Designing an antibody Fv against ribonuclease VapC

A glutamine in a loop of the target lies where the antibody's heavy and light chains meet, touching both. The target is ribonuclease VapC from unclassified Halobacteriales, possibly one domain of it. All structures and binding outcomes here are computational predictions, not experimental measurements.

Target sequence: MKLLLDTNTLIASISEQNAAAERLLDADHDFCVALLSLMELRTVLTKKKQLEQSRVEQIIDGIAARTDVYALEREDALRAYRRQTDTLLYPIDCLLFSLADGIDAELVTFDTELQDAGAVAPGAVS

Starting design: VH: QVQLVQSGAEVKKPGASVKLSCKASGFFDFIPDISWVRQAPGQGLEWMGEIKQFEPITNYAQKFQGRVTITADTSTSTAYMELSSLRSEDTAVYYCARIALDLESDDDDPPTYFLGSWGQGTLVTVSS VL: DIQMTQSPSSLSASVGDKVTITCHASQGISNYLAWYQQKPGKAPKPLIYAASKLQSGVPSRFSGGGSGADYTLTISSLQPEDFATYYCQQNYNTPWTFGQGTKVEIK

Structure prediction before any mutation:
Amino acid sequence: MKLLLDTNTLIASISEQNAAAERLLDADHDFCVALLSLMELRTVLTKKKQLEQSRVEQIIDGIAARTDVYALEREDALRAYRRQTDTLLYPIDCLLFSLADGIDAELVTFDTELQDAGAVAPGAVS
Amino acid sequence: QVQLVQSGAEVKKPGASVKLSCKASGFFDFIPDISWVRQAPGQGLEWMGEIKQFEPITNYAQKFQGRVTITADTSTSTAYMELSSLRSEDTAVYYCARIALDLESDDDDPPTYFLGSWGQGTLVTVSS
Amino acid sequence: DIQMTQSPSSLSASVGDKVTITCHASQGISNYLAWYQQKPGKAPKPLIYAASKLQSGVPSRFSGGGSGADYTLTISSLQPEDFATYYCQQNYNTPWTFGQGTKVEIK
Repeated sequence: MKLLLDTNTLIASISEQNAAAERLLDADHDFCVALLSLMELRTVLTKKKQLEQSRVEQIIDGIAARTDVYALEREDALRAYRRQTDTLLYPIDCLLFSLADGIDAELVTFDTELQDAGAVAPGAVS
Repeated sequence: QVQLVQSGAEVKKPGASVKLSCKASGFFDFIPDISWVRQAPGQGLEWMGEIKQFEPITNYAQKFQGRVTITADTSTSTAYMELSSLRSEDTAVYYCARIALDLESDDDDPPTYFLGSWGQGTLVTVSS
Repeated sequence: DIQMTQSPSSLSASVGDKVTITCHASQGISNYLAWYQQKPGKAPKPLIYAASKLQSGVPSRFSGGGSGADYTLTISSLQPEDFATYYCQQNYNTPWTFGQGTKVEIK
């Protein structure tokens, strides 16, 4: 399956602390990541988890080498505006849904509000 | 989940060297931060040293300083431990273990490490 | 080096018993402590990290506590599969020393 991973799913999968995320990444899927999610991941690892810059760069590079990385395009933003007017989701979440739709991928997340809006939990991916 | 597969058992004479390998596989096999831990027959666990590839840092227990060399090859996702000047008391099972980082907790100020995935162990026997 | 001393070195208990193992560090280690379980012929596996946090997949009957230099591993209701040797390890300062181990035998 083609799966767009959010930042929290990436964090859970790095740490050997979340079995659902680990099983997801061991399965044979096409993994995609938004460029903005890699930027957010870098910020979390450096600022909240206080990892050394060189180690964080290695993690980001490794994920990028093993996934298809997508930058948001103008059309993604236009679709996100339409979605945002119909929901109470944050703008970033609407952008992720819009990107997933544009690349024909399922958005994967632990966030239950996003799951209620159509995303898939990591443990629910077959 | 990272899986660690170690090289096979070794029989060595005193004064020789041994070099063991530990190959990582899985989605995150490109993060090869590894500790080496040994266990002599009927004894407890003894930490030997570590490599954190991308800092880069190696640390060795004082007991092994000068006899142990820990290396890694990121292109093959393999860590190595070489122990020289072997003695009979070096007879042990040697484990590699991945250094895992606690990323799930919001409460930790500094990073917390533990040994997550372990290899199956390699028996090294040193005898005349 | 930080010395880790476990107590007791061995114990026998019945299924359903509460078991407590202690680990004393030669200095304060600020909760940088992990617990491992090892069954005969197998590699150790992590149970507890950061003194009290449960590793993924570990049954909730295991818990960790303590602070400073003194830590505990508790099994609230011992099960037949808990027959093993348990090790504490400090990860405050290198070398990352282990305790001597505690063998838990099921009667």

Numbering is sequential along each chain. Antibody residues are marked heavy or light; unmarked residues, such as that glutamine, Q17, are the target's.

1. What happens when heavy F30H is paired with light S56R? The design scores below the start. Light R56 gains a salt bridge to E22, but heavy H30 rests on Q58, giving up the phenylalanine's contacts with I59, G62 and R66. Heavy CDR-H3 also loses hydrogen bonds to Q17. These losses may outweigh the new charge pair.

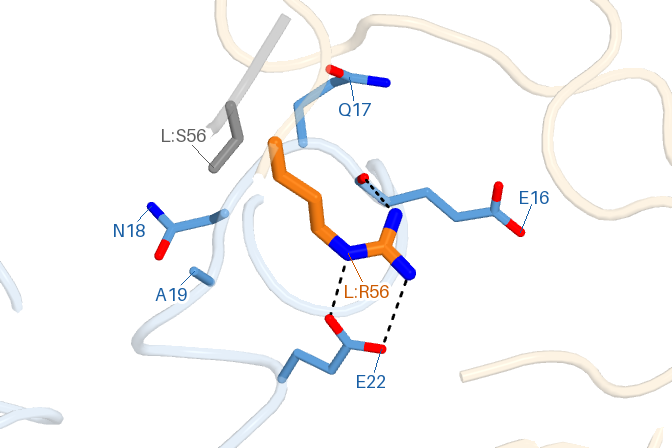
Light S56R near target E16, Q17, A19 and E22, with the old side chain gray, the new one orange and target residues blue. These views use one predicted model apiece and draw its polar contacts as dashes; the text counts only contacts that most of the models share.

2. How do heavy F30M and heavy D102R fare? They come out far behind in the prediction. They replace a ring lying against I59, G62 and R66 and an aspartate hydrogen-bonded to Q17. The model cannot place this variant reliably, so its contacts offer no explanation.

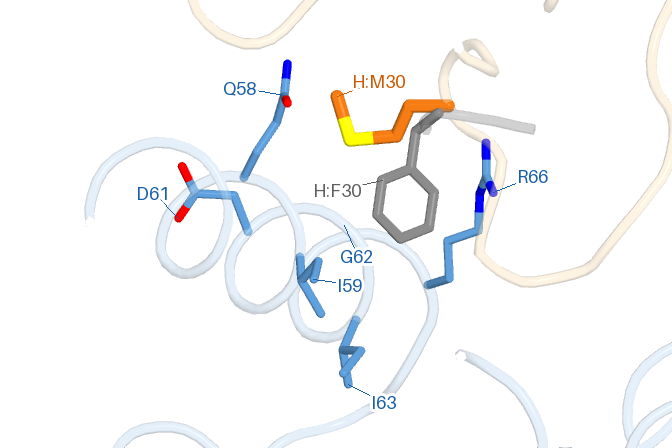
Heavy F30M near target I59, G62 and R66.

3. What does heavy D29N do on its own? The score is about level. In CDR-H1, a salt bridge to R66 becomes a hydrogen bond, suggesting that a neutral polar partner serves about as well. The start remains the current lead.

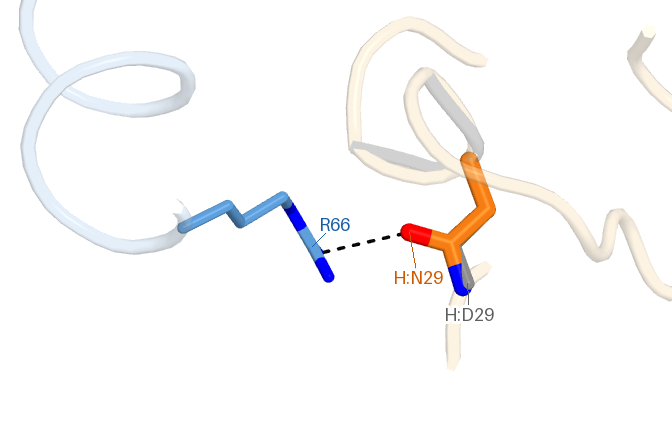
Heavy D29N beside target R66.

4. Where do heavy E104Y and light Y49H leave the design? It scores about the same, and neither is kept. Heavy Y104 adds contact with A12 but loses a backbone hydrogen bond to Q17, while light H49, in the framework, only grazes the glutamine its predecessor bonded. Gains and losses may cancel.

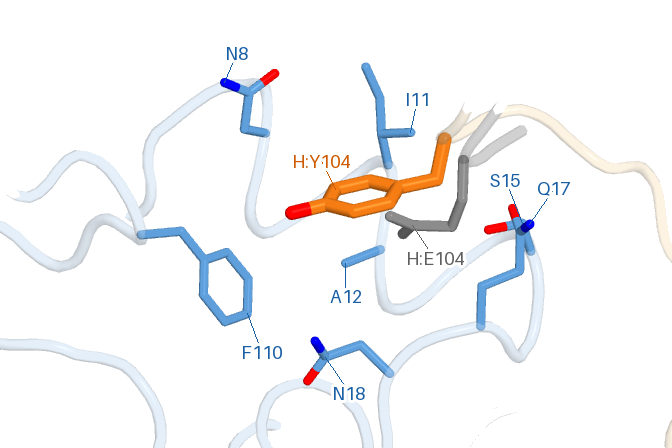
Heavy E104Y near target A12, S15 and Q17.

5. What follows from heavy F27L, F30L and G116E? The result is far inferior by the score. The two CDR-H1 rings had covered L25, I59, G62 and R66, while the glycine scarcely reached E16. Leucine may fill that surface less well, but no dependable structure emerges to show it.

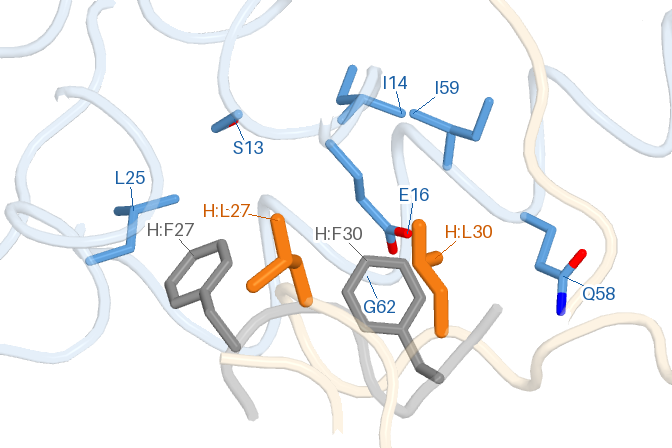
Heavy F27L and F30L near target I14, L25, I59 and G62.

6. How does heavy F54K compare? The prediction is roughly unchanged, and the current lead stays. The CDR-H2 ring lay on R55 and Q58, whereas lysine merely brushes Q58. Neighboring heavy Q53 picks up S54 and R55, perhaps compensating.

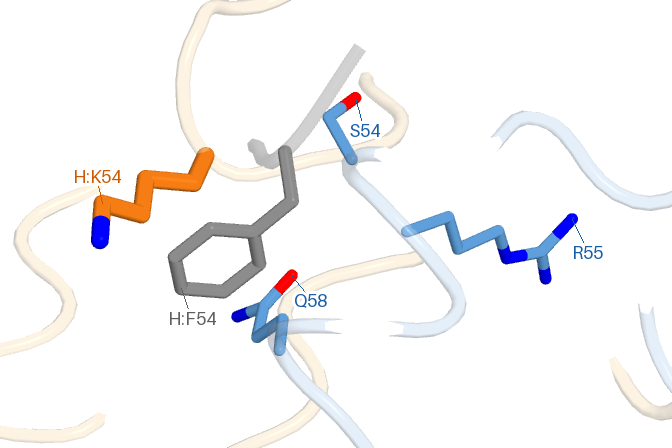
Heavy F54K near target S54, R55 and Q58.

7. What about heavy I31V with heavy D102M? This step scores far below the current lead. Valine shortens a side chain that touched I59, and methionine cannot reproduce the aspartate's hydrogen bond to Q17. The pose is too uncertain to say which matters.

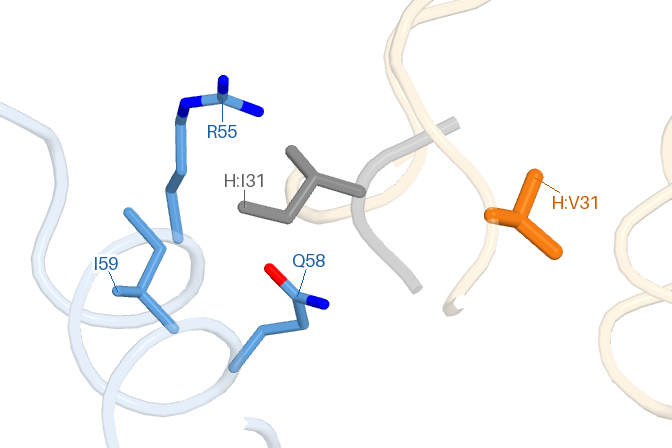
Heavy I31V, laid onto the earlier design's pose, near target R55, Q58 and I59.

8. What comes of heavy F27E, D102E and L103V? The trio falls far behind in the prediction, with no trustworthy pose. Charge replaces the ring on L25 and R66, the aspartate at Q17 lengthens, and the leucine nestled among I11, I14 and L45 shrinks. Lost hydrophobic contact is a plausible cause.

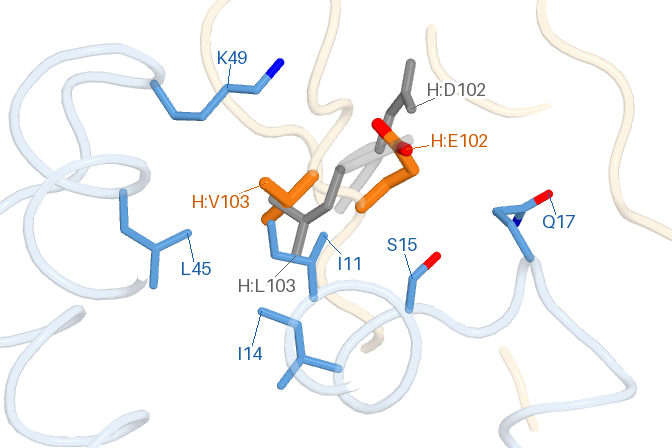
Heavy L103V and D102E near target I11, I14, Q17 and L45.

9. What is the effect of heavy D109G? It scores above the start and becomes the current lead. The CDR-H3 aspartate hardly met Q50; glycine forms a backbone-to-backbone hydrogen bond with K48. Heavy E104 gains a bond to S15, while heavy L103 loses one to K49. Glycine's flexibility probably lets the loop settle differently.

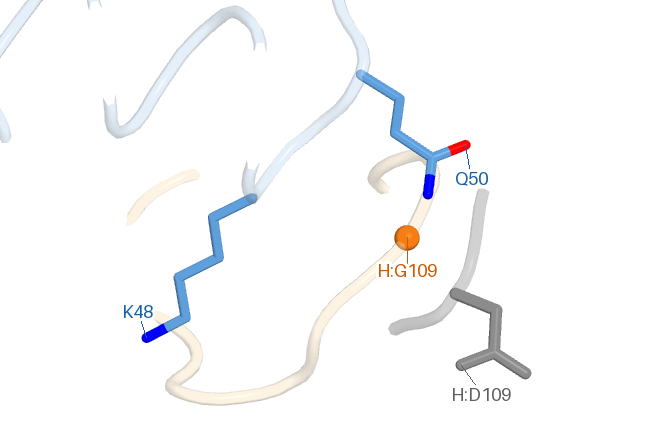
Heavy D109G near target K48 and Q50.

10. How does the design respond to heavy F28A, F54H and F114Y? It comes out ahead in the prediction, and all three carry forward. Heavy A28 keeps only I14 from a broad hydrophobic contact, but heavy F27 spreads onto S13 and T67. Heavy H54 hydrogen-bonds to R55, and the hydroxyl-bearing heavy Y114 to Q17. Rings with polar groups seem to suit these polar patches, though no single substitution can be credited.

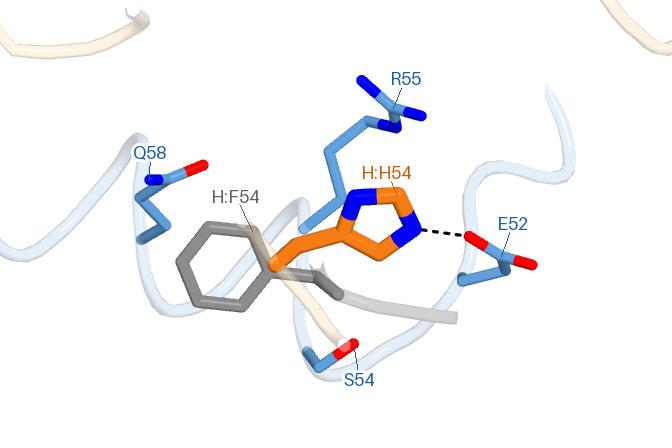
Heavy F54H near target E52, S54, R55 and Q58.

11. And heavy Q53S with heavy L101M? The pair is superior by the score and joins the current lead. Heavy S53 hydrogen-bonds to Q58, which the longer glutamine only skimmed. Flexible heavy M101 keeps its backbone bond to Q17 and reaches R55, while heavy F30 adds I14 and Q58. A closer fit around Q58 may contribute.

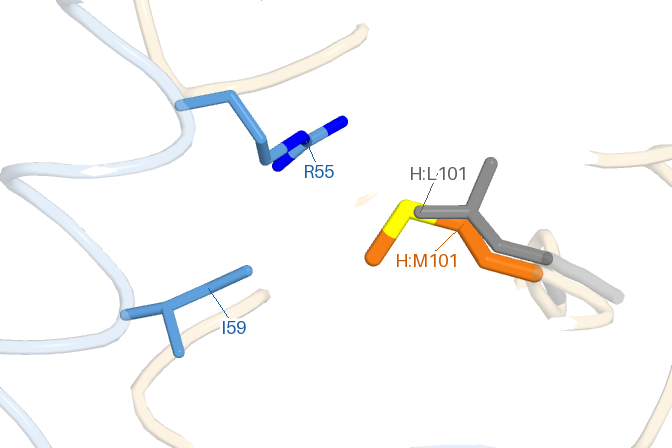
Heavy L101M near target R55 and I59.

12. What do heavy E55Y and light Y49R bring? They score far below the current lead. Heavy Y55 turns a like-charge encounter with E52 into a hydrogen bond, and light R49 still rests on Q17. That local chemistry does not explain the drop; the cost may lie in CDR-H1, where heavy D29 loses its bridge to R66 and heavy F30 lets go of I14 and Q58.

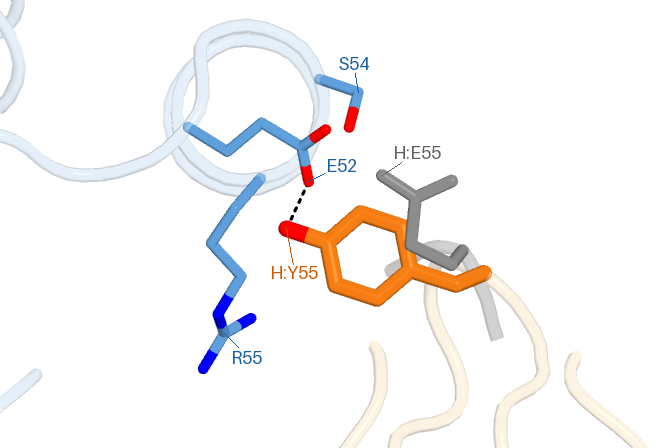
Heavy E55Y near target E52, S54 and R55.

13. Where does heavy E55D with heavy D102R land? It comes out behind in the prediction. Shorter heavy D55 loses the hydrogen bond to S54. Heavy R102 leans on Q17, but heavy M101 and E104 lose their bonds to Q17 and S15, so the bulky arginine may disturb CDR-H3.

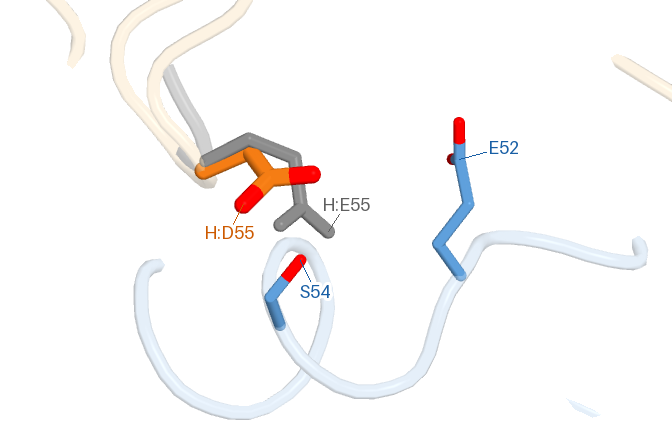
Heavy E55D near target E52 and S54.

14. What results from heavy F27Y, S105G and S117N? The design is far inferior by the score. Heavy G105 preserves the backbone bond to K49, but heavy N117 loses both bonds to E16. Heavy Y27 gives up T67 and its backbone bond to R66, and heavy F30 slips off I14 and I59. The added hydroxyl may fit poorly, though the effects cannot be separated.

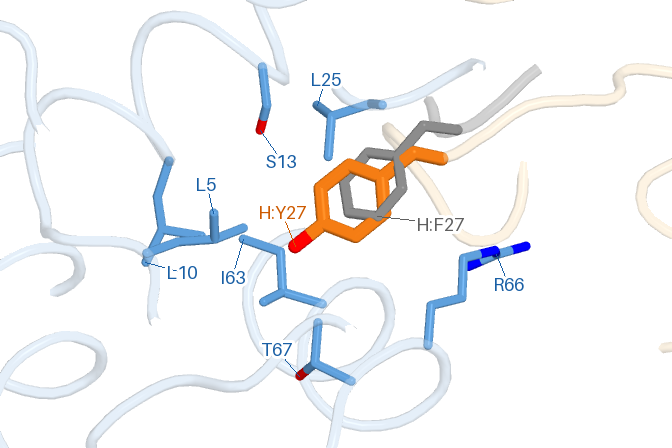
Heavy F27Y near target S13, L25, R66 and T67.

15. What if heavy E55D accompanies heavy D106E? The score hardly moves, and the current lead stays. Heavy D55 remains near the like-charged E52, and heavy E106 still meets K48 through its backbone, which needs no particular side chain. This hints that heavy D102R was the costlier substitution in step 13.

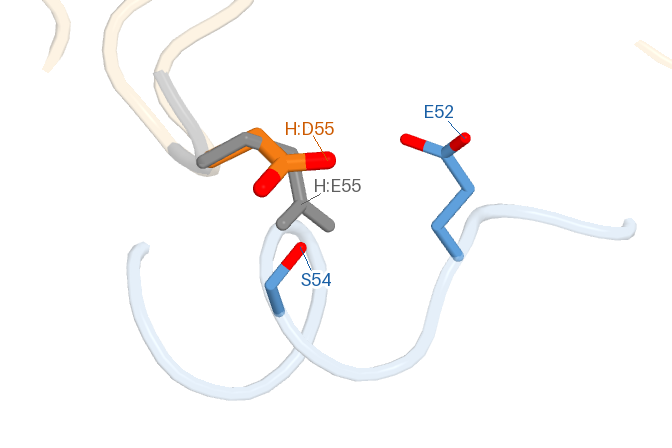
Heavy E55D beside target E52 and S54.

16. How do heavy F27Q and F30M turn out? They come out far behind in the prediction. Both rings had lain broadly across the target's helices; heavy Q27 just grazes R66, and heavy M30 just Q58 and G62. Heavy D29 loses its salt bridge too. Flexible chains seem unable to replace these flat, hydrophobic faces.

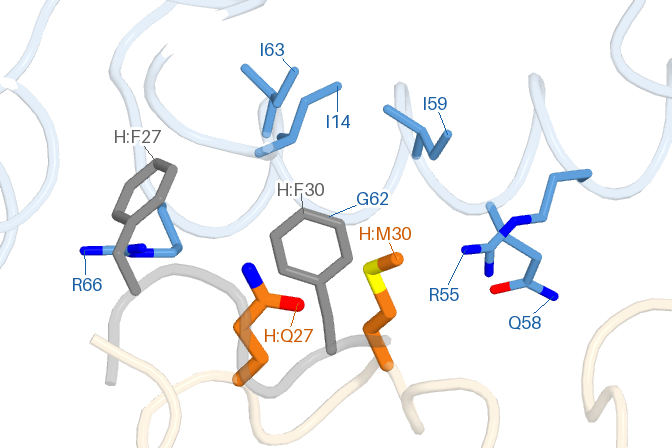
Heavy F27Q and F30M near target I14, I59, G62 and R66.

The best design comes from step 11 and carries heavy F28A, Q53S, F54H, L101M, D109G and F114Y. It scores far above the start, with a confidently predicted interface.

Final design: VH: QVQLVQSGAEVKKPGASVKLSCKASGFADFIPDISWVRQAPGQGLEWMGEIKSHEPITNYAQKFQGRVTITADTSTSTAYMELSSLRSEDTAVYYCARIAMDLESDDDGPPTYYLGSWGQGTLVTVSS VL: DIQMTQSPSSLSASVGDKVTITCHASQGISNYLAWYQQKPGKAPKPLIYAASKLQSGVPSRFSGGGSGADYTLTISSLQPEDFATYYCQQNYNTPWTFGQGTKVEIK

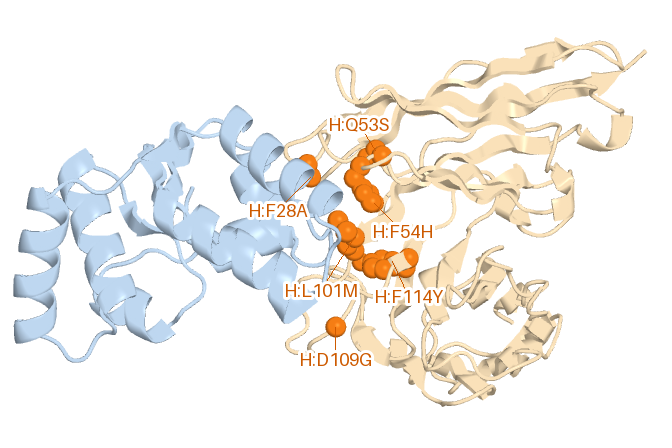
The whole final complex, with the target pale blue, the binder pale orange and side chains that differ from the start as orange spheres.

What does this target want? The predictions favor phenylalanines at heavy 27 and 30 over the surface formed by I14, L25, I59 and R66, with leucine at heavy 103 against I14 and L45. On the polar patches they favor hydrogen-bonding partners: heavy S53 and H54 along E52 to Q58, heavy Y114 at Q17 and heavy S117 at E16. Glycine at heavy 109 suits the backbone approach to K48, and heavy 29 accepts aspartate or asparagine opposite R66.

The predictions discourage replacing heavy F27, F30 or D102. Every design that does so scores lower, although always with other substitutions present. They also caution against trusting one new salt bridge or hydrogen bond when contacts elsewhere come loose.